# An antibody Fv against GroES, substitution by substitution

The starting design was an antibody Fv modelled against bacterial GroES, the co-chaperonin of GroEL. All the structures and outcomes described here were computed, and none was measured.

Target sequence: MSQIKPLSDYVLIEPMDSQTTTPSGIVIPDTAKEKPQQGRVIAAGPGKTEDGKTTPLQVAVGQVVMYKKWGGTEVRQEGKDYLLVKEEDILAIVEE

Starting design: VH: EVQLVQSGAEVKKPGSSVKVSCKASGGIFTDYDWSWVRQAPGQGLEWMGAIDPEEDITNYAQKFQGRVTITADESTSTAYMELSSLRSEDTAVYYCARMLPSGTAALYWGQGTLVTVSS VL: NFMLTQPHSVSESPGKTVTISCTRSSGIISQNRVQWYQQRPGSAPTTVIYENSKRFSGVPDRFSGSIDSSSNSASLTISGLKTEDEADYYCQSTSVGSSPIIFGGGTKLTVL

Predicted starting complex, target first:
Amino acid sequence: MSQIKPLSDYVLIEPMDSQTTTPSGIVIPDTAKEKPQQGRVIAAGPGKTEDGKTTPLQVAVGQVVMYKKWGGTEVRQEGKDYLLVKEEDILAIVEE
Amino acid sequence: EVQLVQSGAEVKKPGSSVKVSCKASGGIFTDYDWSWVRQAPGQGLEWMGAIDPEEDITNYAQKFQGRVTITADESTSTAYMELSSLRSEDTAVYYCARMLPSGTAALYWGQGTLVTVSS
Amino acid sequence: NFMLTQPHSVSESPGKTVTISCTRSSGIISQNRVQWYQQRPGSAPTTVIYENSKRFSGVPDRFSGSIDSSSNSASLTISGLKTEDEADYYCQSTSVGSSPIIFGGGTKLTVL
């Protein structure tokens, strides 16, 4: 059972499937402008270190975030695909 | 009506560059990603890259990284693909495609532009 | 990266049903949406199915798409086969980051 531990300012995100269904099960029309992808933070690095100082991340495990499309690197953990994304490519925290 | 009209066929020598245009109509140009896909004679479809003109970001297939440049001109609703250091294996029909806003699916295709690379 | 594997060719008689498979080599097909494109000889591709099962505008309802998670595959099914359906068919998908865009190798459908 490998577990990915992000370094620096990387964040491990579990993508949320929004194109076929919404959380409510409603199919989004194909002509509507789609928003950036969303996902849940599964793990987070300690923050970016520059000149011996570490800047903590603005996101935390458990939060739902919006992130840039084409951002990040696909990684596989326990047969499921996740994205490893730099904090700079995270656009917003989605609050309930 | 959505239309994608590409520039005409080109004959190029090895080592040169080609720039193909794709003029779009129907809809708001910056609402969509624009992909470039090529097809060598007798071969399948091969994605080269895409541009998001709203965010002004590009995404290139690794095979073409360093040789392909995709740009967009919002004022003319035109996407461009430039392929440099041409080789004979770059002989193909080059298509532009308008993607769903999510960027995952092509819904509209240009007519294609034949680029022939020969000595 | 991943590959999408399609049969090289399929054939069937007019009026019958044909199914074209598209098997994903790595990653989970149900995490990513699958598209199907038709390309007649000498023509640009046209979109038939997008987001697994949605028919694009103008596509007859005899075309359908489906996903089978157990075999990690997608299928395009064409019922009531017509001679005009003779074409090459490509499946396409992405990784979870909507990139890269990968096409299957294509399937030549012959209507005999």

Residues are numbered sequentially along each chain, not by an antibody scheme.

The heavy chain gathered around target Trp70, with heavy Asp33, Ala50, Asp52, Ile57 and Asn59 all lying against it. Heavy Asp33 and Asp52 also formed salt bridges with target Lys69. Nearby, heavy Asp31 paired with target Lys33, and heavy Pro101 rested on target Lys33 and Glu34.

The light chain covered a neighbouring patch of strands, where light Val96 nestled among target Pro15, Glu74, Asp81 and Leu83. Polar contacts lay around it, including a salt bridge from light Arg33 to target Asp17 and a hydrogen bond from light Gln31 to the backbone of target Asp81.

## 1. Light R33K and light S98K

Combining light R33K in CDR-L1 with light S98K in CDR-L3 gave a better predicted binder than the start. Light Lys33 kept the salt bridge to target Asp17 but gave up the arginine's packing against target Gln19. Light Ser98 had hydrogen-bonded to target Gln37, whereas the lysine only grazed target Gln37 and Trp70. The salt bridge between heavy Asp31 and target Lys33 also disappeared.

These losses do not explain the improvement, and neither substitution can be credited alone. Both were carried forward in the running best.

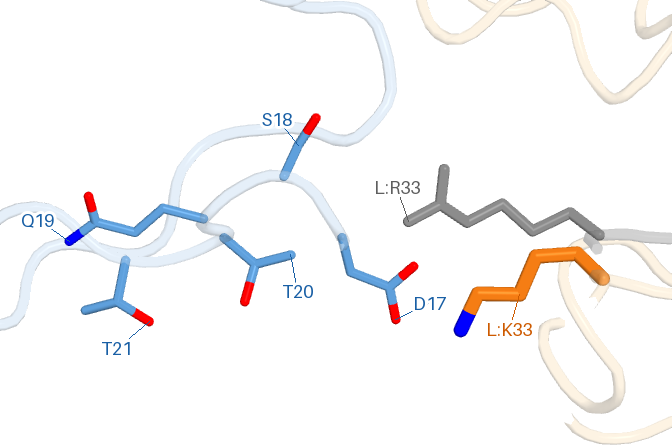
Light R33K near target Asp17 and Gln19, with the old side chain in gray, the new one in orange and target residues in blue. Dashes in these pictures mark polar contacts in a single prediction; some don't hold up in repeat predictions, and the text doesn't count them.

## 2. Light Q31R

Light Q31R, in CDR-L1, was expected to hurt and was not kept. The glutamine had lain against target Lys80 and Asp81, hydrogen-bonding to the latter's backbone, while the arginine made only a glancing contact with target Asp17.

The pose shifted as well. Heavy Asp33 and Asp52 gained salt bridges to target Lys33, but light Ile28 left target Lys80 and light Lys33 lost target Asp17. A neutral amide may register this loop on the target strand better than a longer, positive side chain beside a lysine.

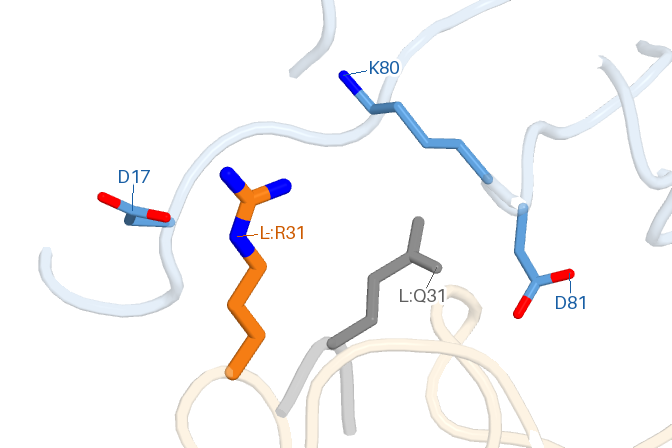
Light Q31R with target Asp17, Lys80 and Asp81.

## 3. Light G97Y

The design carrying light G97Y in CDR-L3 was a poorer predicted binder, so the running best stood. Glycine had only brushed target Gln37, Trp70 and Leu83. Tyrosine spread across target Gly72, Thr73, Glu74 and Leu83 and hydrogen-bonded to the backbone of target Thr73 and Glu74.

The contacts alone would have suggested a gain. One possibility is that fitting a large, rigid ring here cost more than those interactions returned.

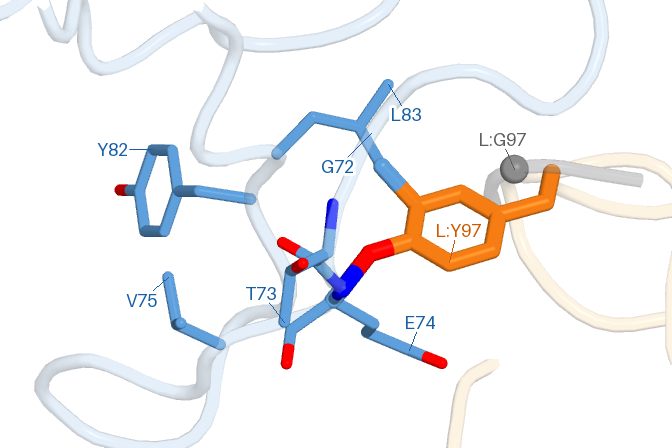
Light G97Y beside target Gly72, Thr73, Glu74 and Leu83.

## 4. Light G97S

At the same position, light G97S was predicted to be helpful and joined the running best. Where glycine had offered little contact, serine settled against target Glu74 and hydrogen-bonded to it through both backbone and side chain. A small hydroxyl is a natural partner for a carboxylate, and it probably filled some available space without crowding the loop.

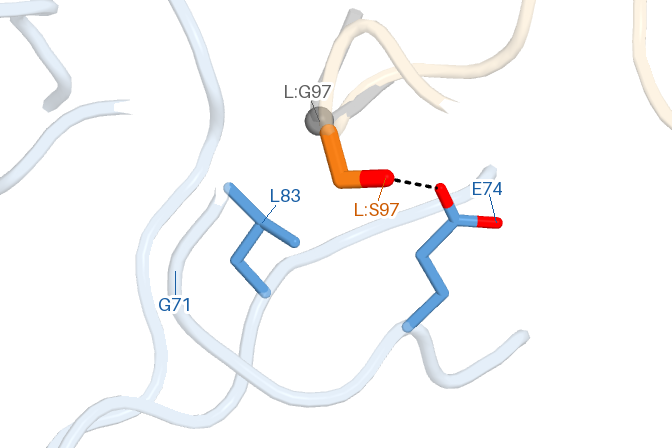
Light G97S with target Gly71, Glu74 and Leu83.

## 5. Heavy N59D

Heavy N59D, in CDR-H2, was predicted to be harmless but brought no gain, and it was not carried forward. Aspartate leaned on target Trp70 as asparagine had, although light Ser95 lost its hydrogen bond to target Glu74. Asparagine and aspartate are nearly the same shape, which suggests that shape mattered more than charge here.

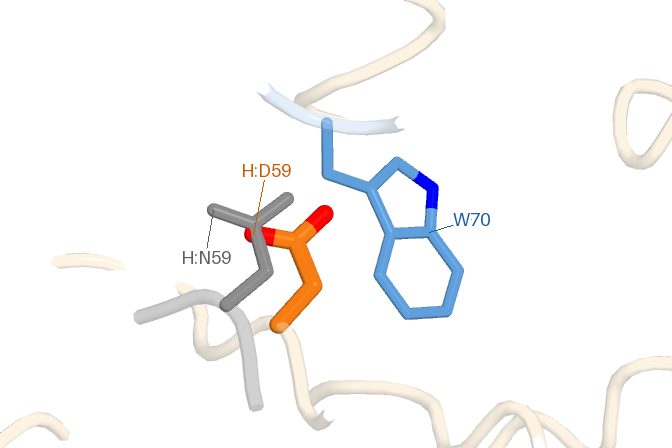
Heavy N59D next to target Trp70.

## 6. Light S99Y

Light S99Y, in CDR-L3, was expected to hurt badly and was dropped. The serine had been in marginal contact with target Glu74. With tyrosine, the complex could not be modelled reliably, so there were no new contacts to interpret. The ring may have disturbed the loop carrying light Val96 and Ser97, but that is only a guess.

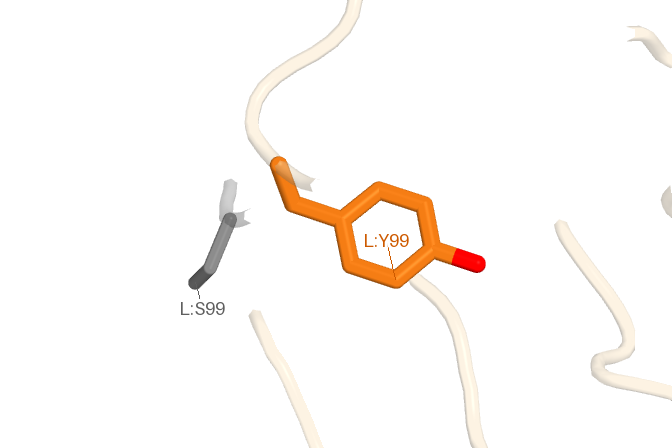
Light S99Y, with no target residue near enough to be drawn.

## 7. Heavy Y32E

Predicted binding was essentially unchanged by heavy Y32E in CDR-H1, and the running best kept its tyrosine. That residue had no consistent contact with the target, and glutamate only skimmed target Thr31. Such a peripheral role probably explains why swapping an aromatic ring for an acid mattered so little.

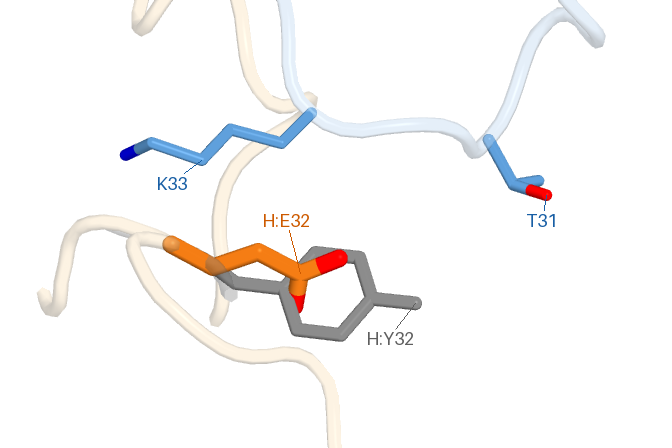
Heavy Y32E with target Thr31 and Lys33.

## 8. Heavy D52Q

Heavy D52Q, in CDR-H2, came out neutral in the prediction and was not adopted. The aspartate had formed salt bridges with target Lys35 and Lys69 while touching target Trp70. Glutamine lost the charge pairing but stayed against target Lys69 and Trp70.

Elsewhere, heavy Pro101 gained contact with target Glu34, and light Ser26 formed a hydrogen bond to target Arg76. Either these gains compensated, or the lost salt bridges had contributed little.

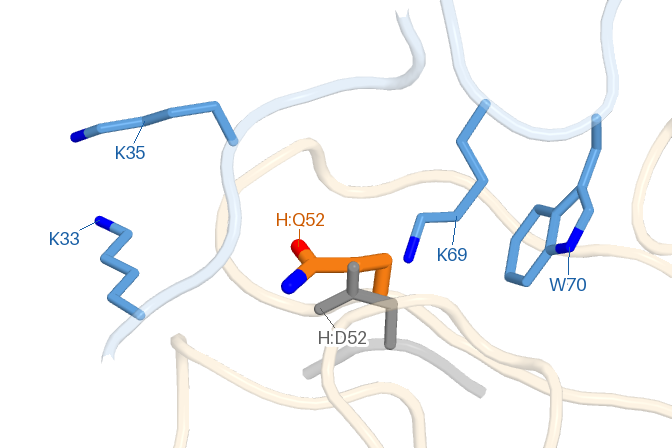
Heavy D52Q among target Lys33, Lys35, Lys69 and Trp70.

## 9. Heavy D33Q

Heavy D33Q, in CDR-H1, produced a far poorer predicted binder, leaving the running best unchanged. Glutamine preserved the contact with target Trp70 but lost the salt bridge to target Lys69. Heavy Ile57 also came away from that lysine, while heavy Pro101 gained contact with target Glu34.

The same exchange had been tolerated at heavy position 52, so heavy Asp33 appears to have been the more important partner for target Lys69. Salt bridges to the same residue need not be equally valuable.

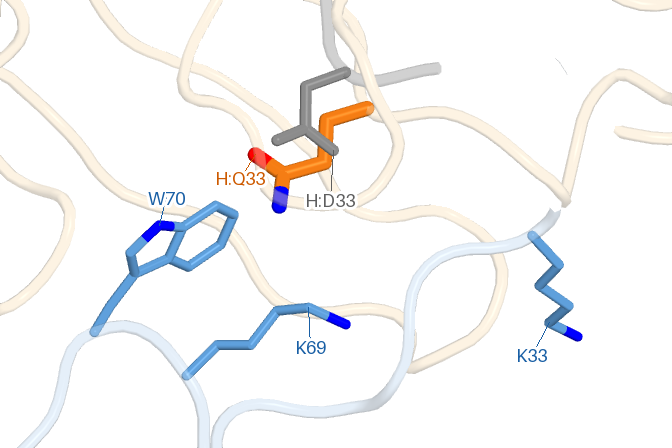
Heavy D33Q with target Lys33, Lys69 and Trp70.

## 10. Heavy S102H

In CDR-H3, heavy S102H was predicted to be harmful and was set aside. Serine had scarcely reached target Glu34, whereas histidine packed against it, and heavy Asp31 gained contact with target Lys33. These additions do not account for the decline. Possibly the ring shielded the glutamate from water without supplying a hydrogen bond in return.

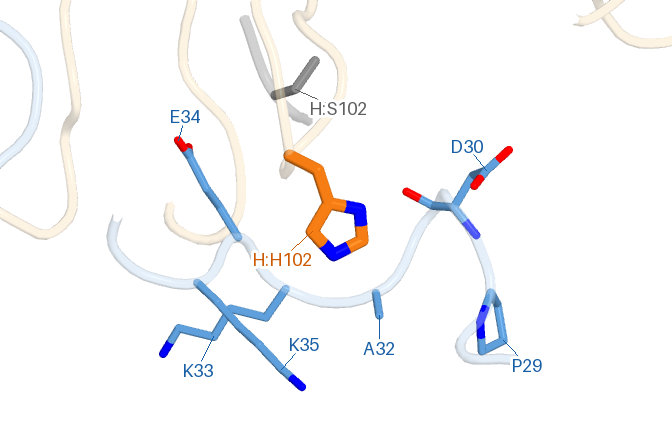
Heavy S102H by the target loop containing Asp30, Lys33, Glu34 and Lys35.

## 11. Light S97I

Light S97I was expected neither to help nor to hurt, so serine stayed. Isoleucine traded the hydrogen bonds to target Glu74 for nonpolar contact with target Leu83, and light Ser95 also lost its bond to target Glu74.

Hydrogen bonding was therefore apparently not the only way to use this position. Taken with glycine and tyrosine, the result suggests room for a small or medium side chain that engages either the acid or the leucine.

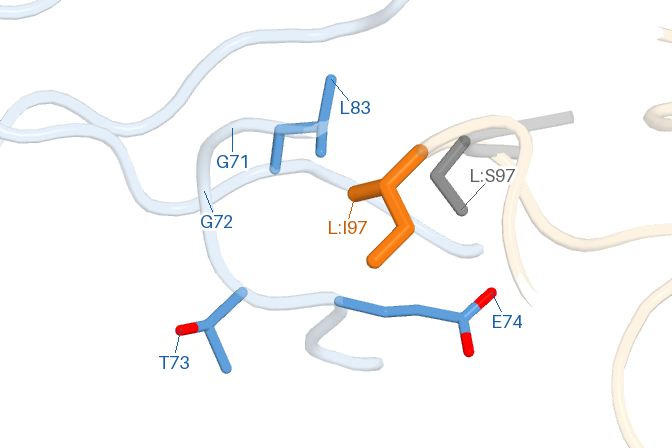
Light S97I with target Thr73, Glu74 and Leu83.

## 12. Light I28L

Light I28L, in CDR-L1, was expected to help, and this design became the running best. Isoleucine had rested on target Gly79 and Lys80, which leucine hardly reached. Meanwhile light Ser26 gained a hydrogen bond to target Arg76, and heavy Asp31 came against target Lys33.

The benefit may have been indirect, with the altered branching letting the loop settle differently. Each gained contact had also appeared in a design that did not improve, however, so neither is a sufficient explanation.

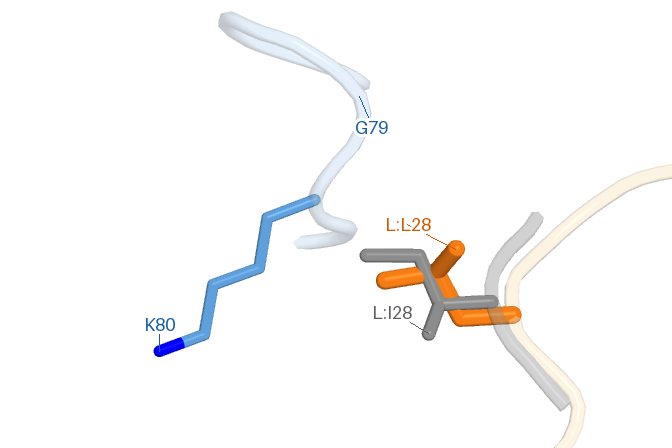
Light I28L beside target Gly79 and Lys80.

## 13. Heavy A50W

With heavy A50W in CDR-H2, the Fv was a poorer predicted binder, and alanine was retained. Both side chains lay against target Trp70, but the surroundings rearranged. Heavy Asp52 gained a hydrogen bond to target Trp70, and the backbone of heavy Pro101 gained one to target Lys69.

In exchange, target Lys69 lost its salt bridge with heavy Asp52 and its contact with heavy Ile57, and the backbone of heavy Thr30 released target Lys35. The bulky indole probably crowded a site that alanine left open.

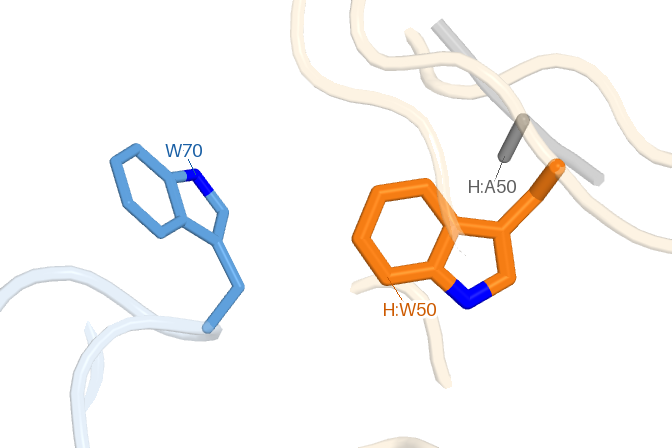
Heavy A50W next to target Trp70.

## 14. Heavy I51E and light G27K

Together, heavy I51E in CDR-H2 and light G27K in CDR-L1 were predicted to be harmful, and neither was kept. Heavy position 51 only grazed target Trp70 before and after. Light Gly27 had been at the fringe of target Arg76 and Asp81, while the lysine bridged to target Glu74 and lay against target Asp81.

Heavy Thr30 and Asp52 lost their bonds to target Lys35, heavy Ile57 left target Lys69, and light Glu51 came near the similarly charged target Glu34. Replacing a probably inward-facing isoleucine with an acid could have unsettled CDR-H2, but the two effects cannot be separated.

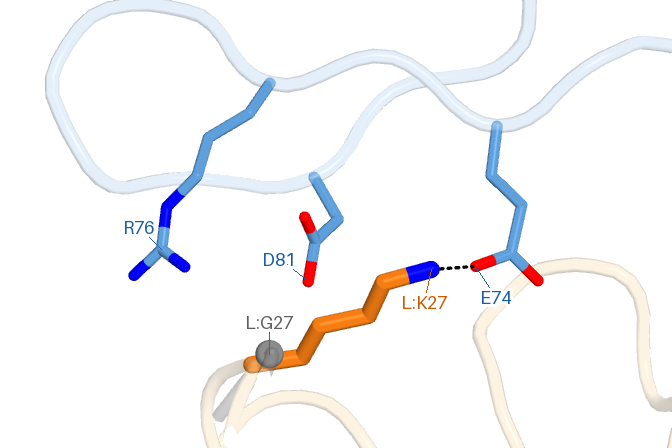
Light G27K with target Glu74, Arg76 and Asp81.

## 15. Light S26R

Light S26R, in CDR-L1, was predicted to be harmless, though no improvement, and was not retained. The serine's hydrogen bond to target Arg76 gave way to a close approach of positive charges. Hydrogen bonds from heavy Thr30 to target Lys35 and from light Tyr50 to target Asp30 also vanished, as did a like-charge contact between light Glu51 and target Asp30. That relief may have offset the losses, or these peripheral bonds may have counted for little.

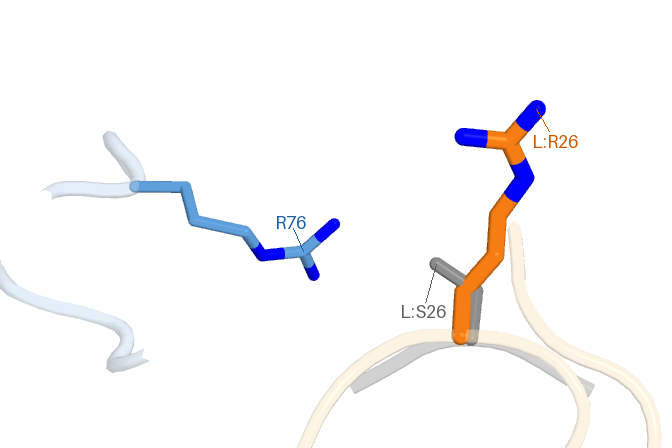
Light S26R beside target Arg76.

## The best design overall

Design 12 was the best, carrying light I28L, R33K, G97S and S98K. It was a far better predicted binder than the start, although confidence in its modelled interface was only moderate.

Final design: VH: EVQLVQSGAEVKKPGSSVKVSCKASGGIFTDYDWSWVRQAPGQGLEWMGAIDPEEDITNYAQKFQGRVTITADESTSTAYMELSSLRSEDTAVYYCARMLPSGTAALYWGQGTLVTVSS VL: NFMLTQPHSVSESPGKTVTISCTRSSGLISQNKVQWYQQRPGSAPTTVIYENSKRFSGVPDRFSGSIDSSSNSASLTISGLKTEDEADYYCQSTSVSKSPIIFGGGTKLTVL

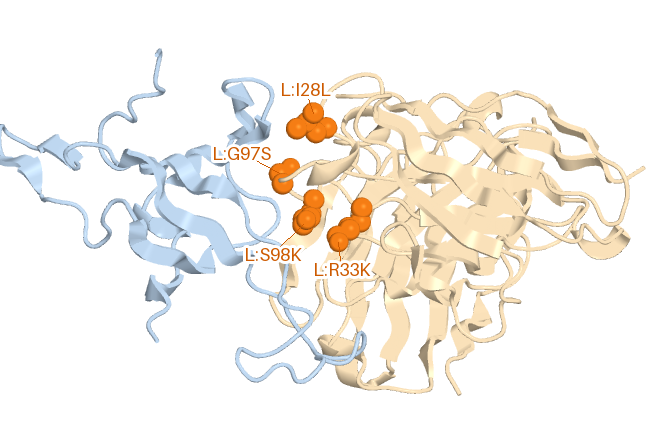
The whole final complex, with the target in pale blue, the binder in pale orange and side chains that differ from the start as orange spheres.

## What GroES wants from a binder

On the heavy side, the predictions favored an acidic cradle around target Lys69 and Trp70. Heavy Asp33 was the clearest requirement, and alanine was preferred over tryptophan at heavy position 50. Heavy positions 52 and 59 accepted either an acid or an amide. Heavy Ile57 and Pro101 supplied packing but were never varied.

On the light side, the predictions favored Gln31 against the backbone of target Asp81, leucine at position 28, and serine or isoleucine at position 97 near target Glu74 and Leu83. Light Lys33, paired with target Asp17, was favored in combination with light Lys98. Light Val96 remained central to the modelled contact, though it too was untested.

The changes to avoid were neutralizing heavy Asp33, placing arginine at light position 31, combining heavy I51E with light G27K, and introducing aromatic rings at light positions 97 and 99 or heavy positions 50 and 102. Several of those rings added contacts and still lowered predicted binding, which suggests that a comfortable fit mattered more on this surface than extra contact.